The target was an ArsR family transcriptional regulator from Lachnospiraceae.

Target sequence: MEHIPSVEEMQTVAMAMKHLGDPVRLRIFWILCHHEVCVMELAEMTQMSSPAVSHHLRLLKTANLICSKRNGKEMYYRAYDSELVNFLHHTIEDIAKITCPQK

Starting minibinder sequence: SSKILQKAKKKLQKAETLAEVIKALKKLQKKAKGKSKLFRETAKLLIETIEEALAEQEAAEAAGEGASEEEQKFQARFLGQASVNLLMLIENQ

Co-folded model of the target and the binder:
């Protein structure tokens, strides 16, 4: 790493980590690191109701971990392509390997 | 690489509660005298953030809306591992 993070950047990382401390929300975030999908597609992938998925998406968006854009009649979501997201994505994969969860 | 951080990481892989994570990070913070200002301030910030998460968990439990034991254990492991990984990144600067 060639830059030194500021305290403000670390505060942002810590708050994002707090929002990702829920396993359902973490799984949704991980999916959005690899896919750009709408609420209905996410609900199908996670076997959840659309309102439940929308709740988690609102929290992830508030934490600046995901963004959305309209494509036709639907809102599509994906994780940001940022150093913050990359750090968190890597941490999730490390934990998944330690617990040995398989799909 | 710091032995203090390596020990904290190993302990936090087995953490099951936010209280255990906070305790481990506070112990690490007490041993951080020789670390950079950024390291020390980040450790303080992580502790404060996880204390807020614990307070929210306790409030949810009081309201009958608490997360399951498995969900709480996952949150503790994630926050513990992410905290140490961040501090290791700062130390390697």
């Amino acid at each position: 790493m060639e830059h030194i993070p500021s305290v403000e950047e670390m505060q942002t990382v810590a708050m994002a980590m707090k929002h990702l401390g829920d396993p359902v929300r973490l799984r949704i975030f991980w999916i959005l690191c690899h896919h750009e999908v709408c609420v209905m597609e996410l609900a199908e992938m996670t076997q959840m109701s659309s309102p439940a998925v929308s709740h988690h998406l609102r929290l992830l968006k508030t934490a600046n971990l995901i963004c959305s854009k309209r494509n036709g009649k639907e809102m599509y979501y994906r994780a940001y392509d940022s150093e913050l997201v990359n750090f968190l994505h890597h941490t999730i994969e490390d934990i998944a390997k330690i617990t040995c969860p398989q799909k | 690489s710091s032995k203090i951080l390596q020990k904290a990481k190993k302990k936090l892989q087995k953490a099951e509660t936010l209280a255990e994570v906070i305790k481990a990070l506070k112990k690490l913070q007490k041993k951080a005298k020789g670390k950079s200002k950024l390291f020390r301030e980040t450790a303080k910030l992580l502790i404060e953030t996880i204390e807020e998460a614990l307070a929210e968990q306790e409030a949810a439990e009081a309201a009958g809306e608490g997360a399951s034991e498995e969900e709480q254990k996952f949150q503790a492991r994630f926050l513990g591992q992410a905290s140490v990984n961040l501090l290791m990144l700062i130390e390697n600067q």

All structures and shifts in binding described here were computed, not measured.

## Mutant 1

Scoring A to Q at binder position 82 suggested far poorer binding, and the starting design remained the running best. A82, in helix 4, had rested against target M17. The mutant could not be placed reliably on the target, so it could only be inferred that glutamine was too large or too polar here.

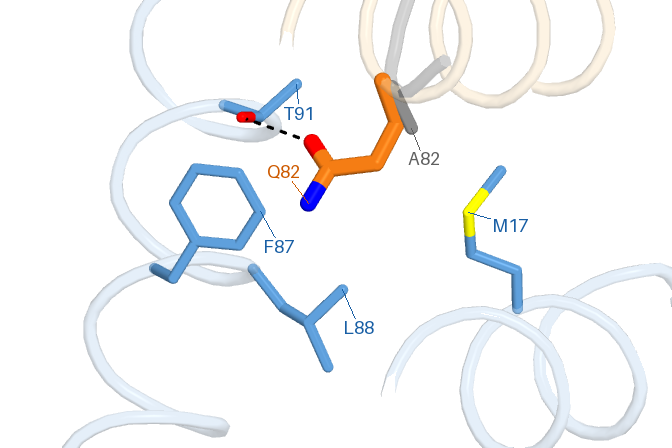
A to Q at position 82, with the old side chain in gray, the new one in orange, and target M17, F87, L88 and T91 in blue. Only one of the repeated predictions is pictured each time, with dashes for its possible hydrogen bonds; the discussion ignores those that don't recur across predictions.

## Mutant 2

With L to I at position 18, the predicted hold on the target was firmer, and this mutant became the running best. Neither side chain, in helix 2, made lasting contact with the target. Elsewhere, binder L38 gained contact with target V7, and binder F74 with target W30 and I92. Any benefit was presumably indirect, perhaps through the way the binder's helices settled together.

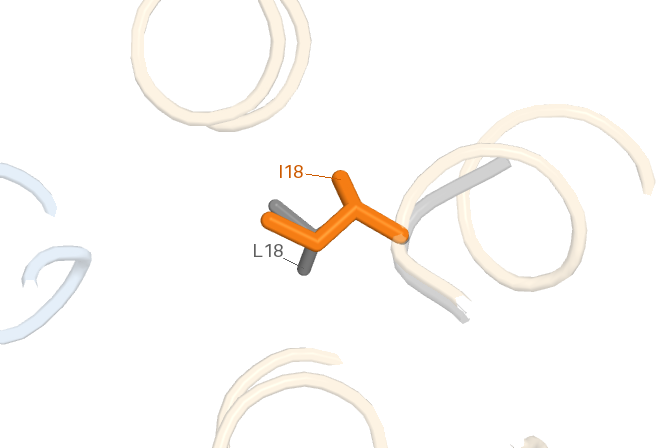
L to I at position 18, with the old binder laid onto the new pose and no target residue near enough to draw.

## Mutant 3

For Q to F at position 81, predicted binding moved downward, and the change was dropped. Q81, in helix 4, had touched target I95. Phenylalanine kept that contact and reached target I98, while binder L38 replaced binder L89 against target P5. The added hydrophobic contact brought no net benefit, for reasons the contacts left unclear.

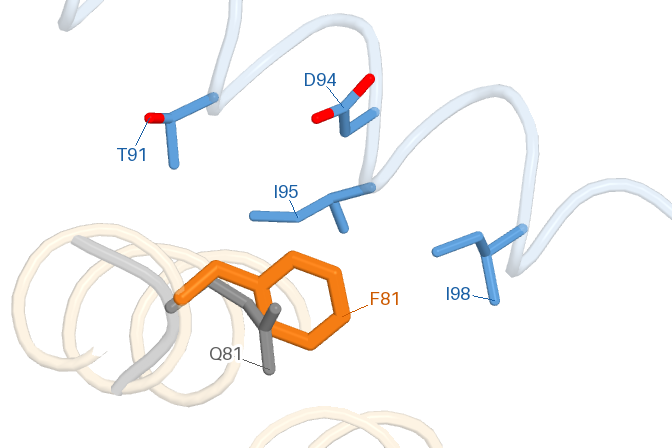
Q to F at position 81, beside target T91, D94, I95 and I98.

## Mutant 4

With L to F at position 38 and E to I at position 70, modelled binding strength seemed level with the running best, which was retained. In helix 3, F38 kept leucine's contact with target V7 and added target M10. Position 70, in helix 4, had no stable target partner in either form. Binder L86 gained contact with target F87, but binder N85 lost its hydrogen bond to target T91.

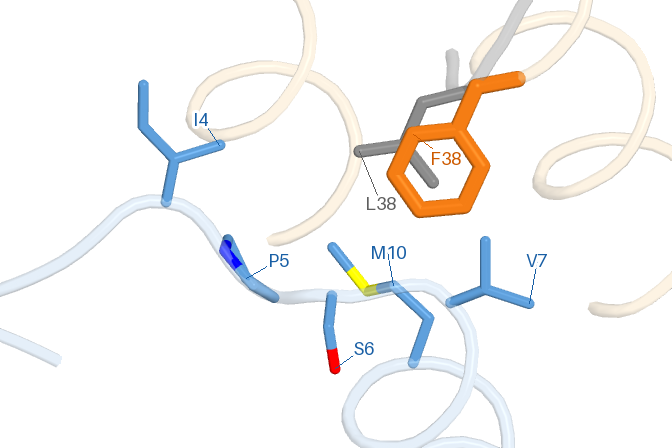
L to F at position 38, near target I4, P5, V7 and M10.

## Mutant 5

According to the prediction, L to F at position 79 made the binder better at holding the target, and the change was carried forward. L79, in helix 4, had met only target G21, whereas the ring spanned target M17 and G21. Glycine has no side chain, so it plausibly left room for a broad aromatic group. Binder T49 and I50 also closed on target M17, and binder Q75 gained a hydrogen bond to the backbone of target L20.

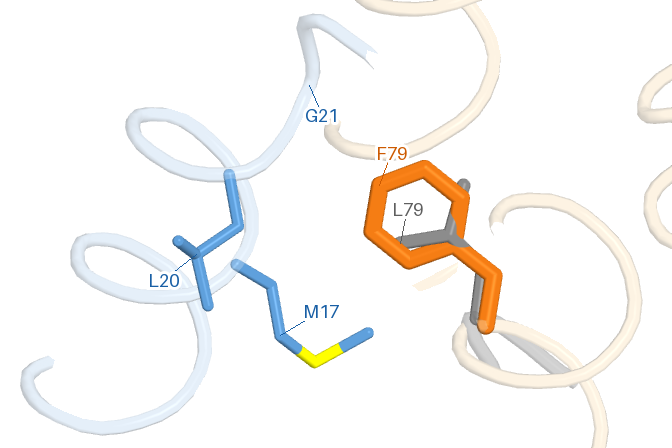
L to F at position 79, with target M17, L20 and G21.

## Mutant 6

The calculation for L to Y at position 45 suggested poorer binding, so leucine stayed. Both residues lay against target Q11 and A14 from helix 3, but binder I50 lost contact with target M17. The bulkier ring may have shifted the helix without finding a new partner.

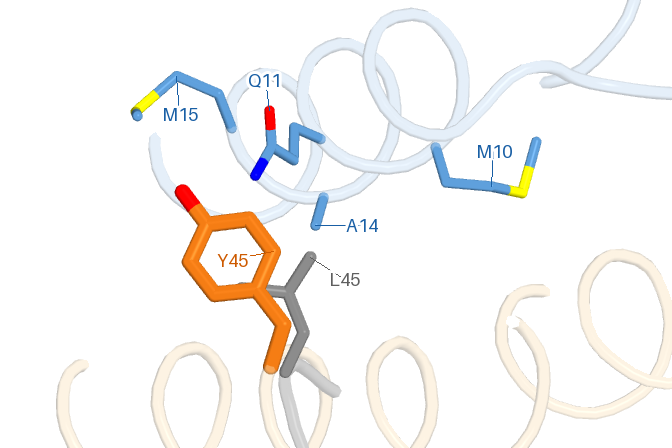
L to Y at position 45, beside target M10, Q11, A14 and M15.

## Mutant 7

Judged against the running best, the mutant with N to E at position 85 and L to A at position 89 had a looser predicted hold and was set aside. In helix 4, N85 had hydrogen-bonded to target T91 and D94. Glutamate kept the T91 bond and the contact with target F87, but put a negative charge near the acidic D94. A89 lost leucine's contact with target P5. Repulsion, lost hydrophobic contact or both could have been responsible.

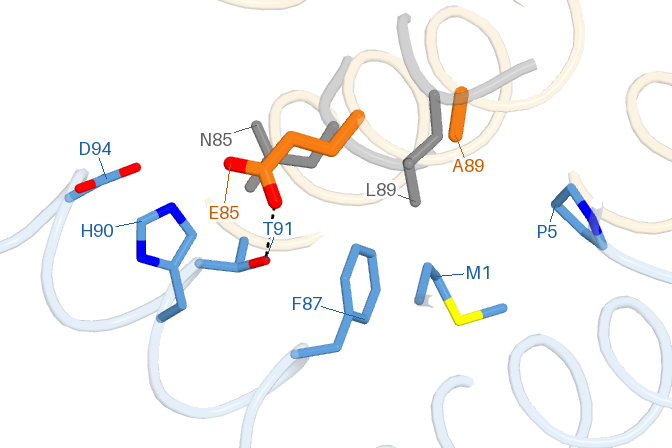
N to E at position 85 and L to A at position 89, with target P5, F87, T91 and D94.

## Mutant 8

For R to K at position 77 with L to Y at position 86, both in helix 4, predicted binding moved steeply downward, and neither was kept. K77 still touched target I95 but no longer reached target T99. Y86 added target P5 and V13 to leucine's partners, M10 and F87, and hydrogen-bonded to the backbone of target E9 and M10. However, binder I50 left target M17, and binder Q75 lost its bond to target L20. Accommodating tyrosine may have disturbed the wider interface, although the lysine's share was unknown.

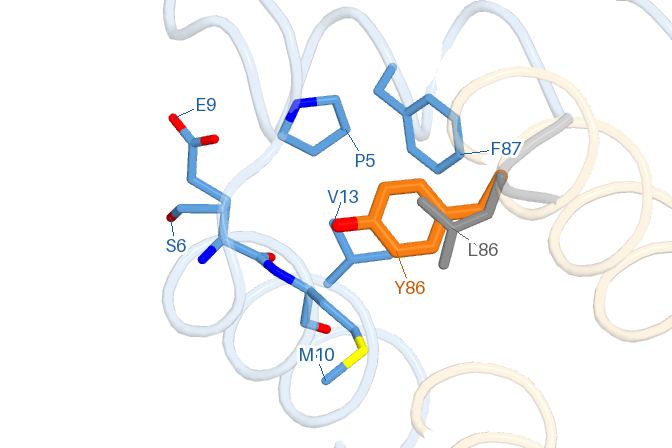
L to Y at position 86, among target P5, E9, M10, V13 and F87.

## Mutant 9

With L to Y at position 45 and A to G at position 82, computed binding strength appeared level with the running best, and neither change was adopted. Y45 again met target Q11 and A14, while G82 only grazed target M17, F87 and T91. Binder F78 gained contact with target M17 as binder T49 and I50 lost it, and binder E56 formed a salt bridge with target K18. Since Y45 alone had been unfavorable, glycine apparently compensated, perhaps by letting helix 4 settle differently.

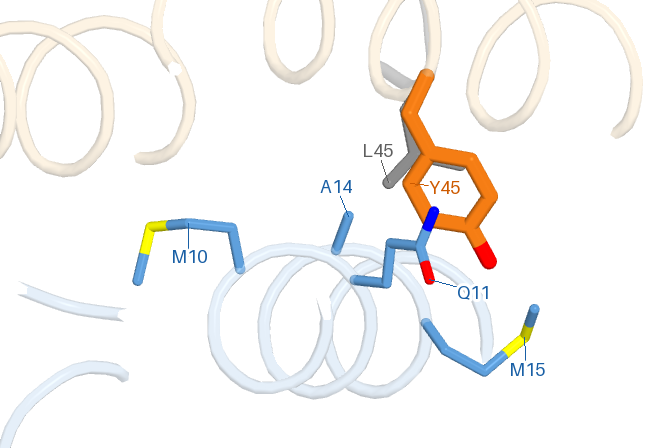
L to Y at position 45, with target M10, Q11, A14 and M15.

## Mutant 10

F to M at position 74 was predicted to make the binder worse at holding the target, and was discarded. From helix 4, F74 had nestled against target L26, W30 and I92, whereas methionine only brushed target L26 and I95. A slender, flexible chain probably covered this hydrophobic patch less well than a ring.

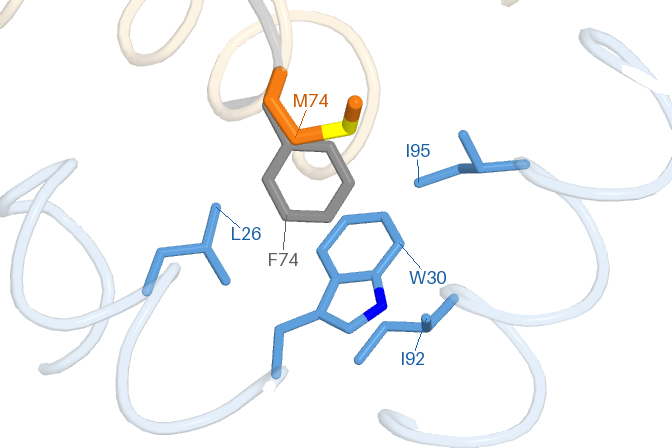
F to M at position 74, facing target L26, W30, I92 and I95.

## Mutant 11

Scoring T to V at position 49 with A to V at position 53 suggested essentially unchanged binding, and the running best stood. Both sat in helix 3. V49 stayed against target K18 and exchanged target M17 for A14, while V53, like alanine, touched target G21. Binder I50 and Q75 lost some contacts, so the more hydrophobic pair did not enlarge the interface.

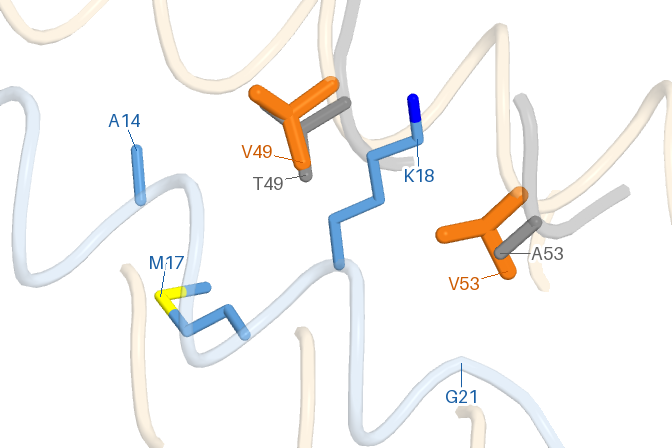
T to V at position 49 and A to V at position 53, with target A14, M17, K18 and G21.

## Mutant 12

With A to V at position 53 and Q to I at position 75, the predicted hold was far firmer, and this mutant became the running best. V53 touched target K18 as well as G21. In helix 4, I75 gave up glutamine's hydrogen bonds to the backbone of target L20 and G21, kept contact with target G21, P23 and L26, and added D22. Burying a polar group costs it its bonds to water, so a nonpolar fit may have been worth more than those hydrogen bonds. V53 had brought no gain alongside V49, which hinted at I75, but neither change was tested alone.

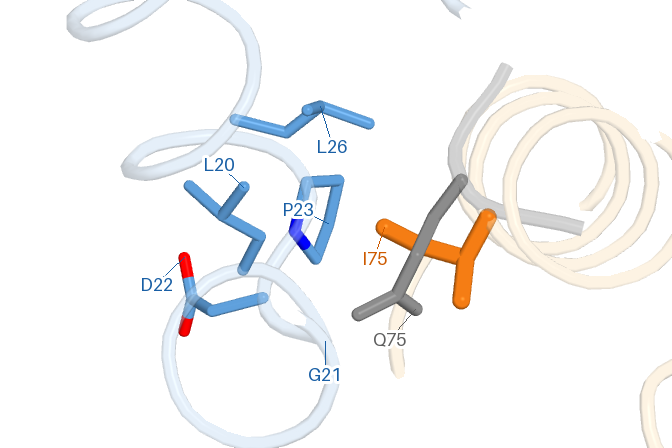
Q to I at position 75, beside target L20, G21, D22, P23 and L26.

## Mutant 13

For L to F at position 38 on its own, predicted binding moved in neither direction, and leucine was retained. L38 had touched only target V7, while the ring spread over target I4, P5, S6, V7 and M10. Wider contact near the target's N terminus apparently added little.

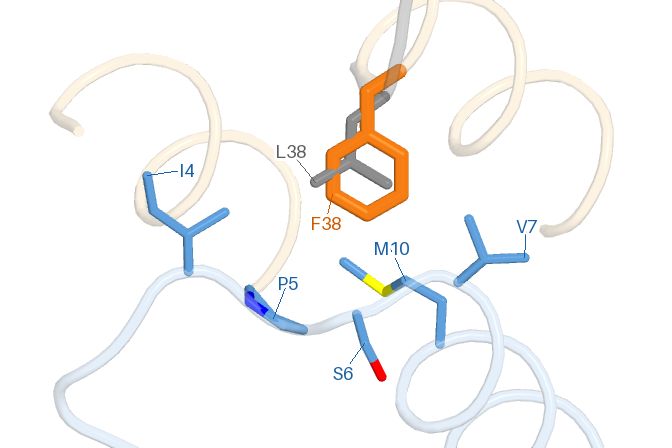
L to F at position 38, with target I4, P5, S6, V7 and M10.

## Mutant 14

With I to Q at position 75 and F to L at position 79, modelled binding strength seemed lower than for the running best, so I75 and F79 stayed. Both changes restored starting residues. Q75 regained a hydrogen bond to the backbone of target G21 but lost target D22 and L26, and L79 touched target M17 without reaching G21. This supported the value of nonpolar coverage around target G21, without separating the two positions.

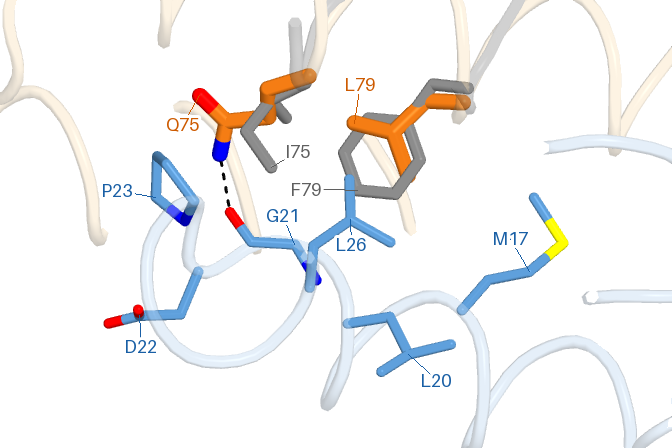
I to Q at position 75 and F to L at position 79, near target M17, G21, D22, P23 and L26.

## Mutant 15

According to the prediction, L to M at position 45 with L to D at position 86 made the binder far worse at holding the target, and both were rejected. M45 kept target M10 and Q11 but lost A14. D86 lost target V13 and remained against target M10 and F87. Burying a charge among these hydrophobic residues was a likely cost, though the methionine could also have contributed.

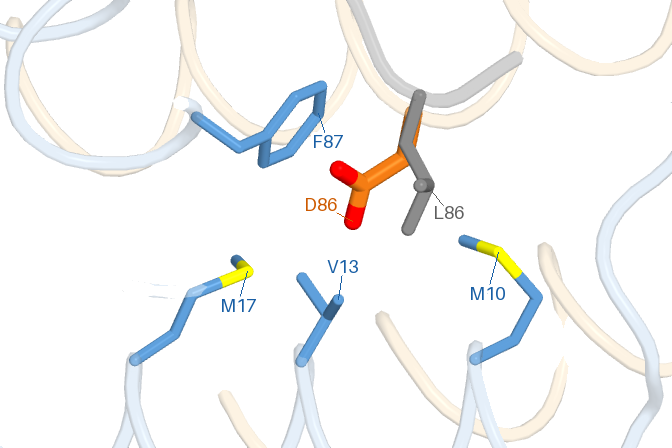
L to D at position 86, among target M10, V13, M17 and F87.

## Mutant 16

The calculation for E to Y at position 52 suggested about the same binding, and glutamate was kept. E52, in helix 3, had formed a salt bridge with target K18, and tyrosine leaned against that lysine instead. The two interactions may have been of similar worth, or neither mattered much.

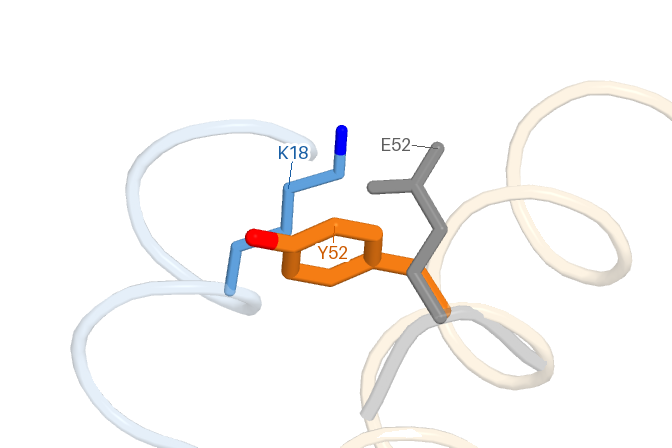
E to Y at position 52, next to target K18.

## Mutant 17

With I to V at position 90, the predicted hold was neither firmer nor looser than that of the running best, which was retained. I90, late in helix 4, had contacted target P5, while the shorter valine only skimmed target P5 and M10. That contact therefore seemed to contribute little.

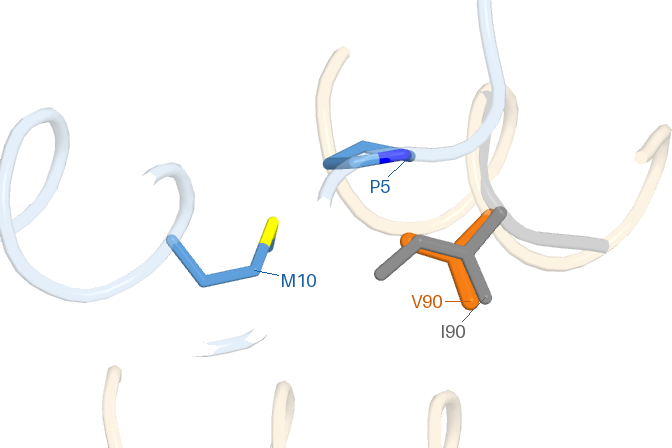
I to V at position 90, near target P5 and M10.

## Mutant 18

For E to R at position 56 with S to F at position 83, predicted binding moved downward, and neither was carried forward. E56, in helix 3, had lightly touched target K18. Arginine hydrogen-bonded to that residue's backbone but brought a positive charge near target R25. In helix 4, F83 pressed against target M17, which serine had scarcely reached, while binder L46 lost its contact there. Either repulsion or crowding could have accounted for the decline.

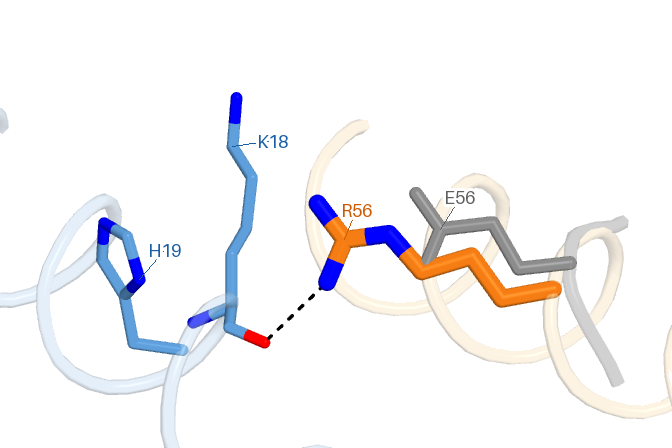
E to R at position 56, with target K18 and H19.

## The final design and the target's preferences

The overall best was mutant 12, predicted to bind far better than the start, with a confidently modelled interface. It carried L to I at position 18, A to V at position 53, Q to I at position 75 and L to F at position 79.

Final sequence: SSKILQKAKKKLQKAETIAEVIKALKKLQKKAKGKSKLFRETAKLLIETIEEVLAEQEAAEAAGEGASEEEQKFIARFFGQASVNLLMLIENQ

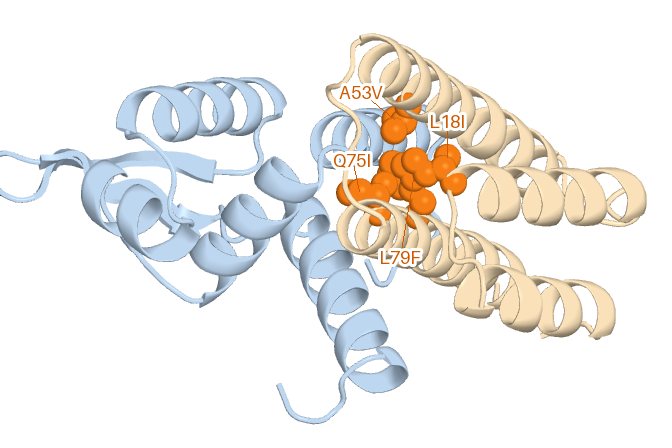
The whole final complex, with the target in pale blue, the binder in pale orange and the side chains that differ from the start as orange spheres.

The predictions favored a largely hydrophobic face on binder helix 4, supported by L45, L46, T49 and V53 in helix 3. They favored an aromatic ring at position 74 against target L26 and W30, and another at 79 across target M17 and G21. Branched nonpolar residues at 75 and 53, taken together, suited the surface around target G21. Binder F78 lay against target L20, L26, T91 and I92, but was never varied. The preferred designs also had a small residue at 82, leucines at 45, 86 and 89, a neutral hydrogen-bonding residue at 85 facing target T91 and D94, and isoleucine at 18, away from the interface.

The predictions disfavored glutamine at 82, methionine at 74, phenylalanine at 81 and tyrosine alone at 45. Paired changes also argued, less directly, against aspartate or tyrosine at 86 and against like charges near target D94 or R25. Positions 38, 52 and 90 tolerated the changes tried, and extra contacts alone did not ensure better predicted binding.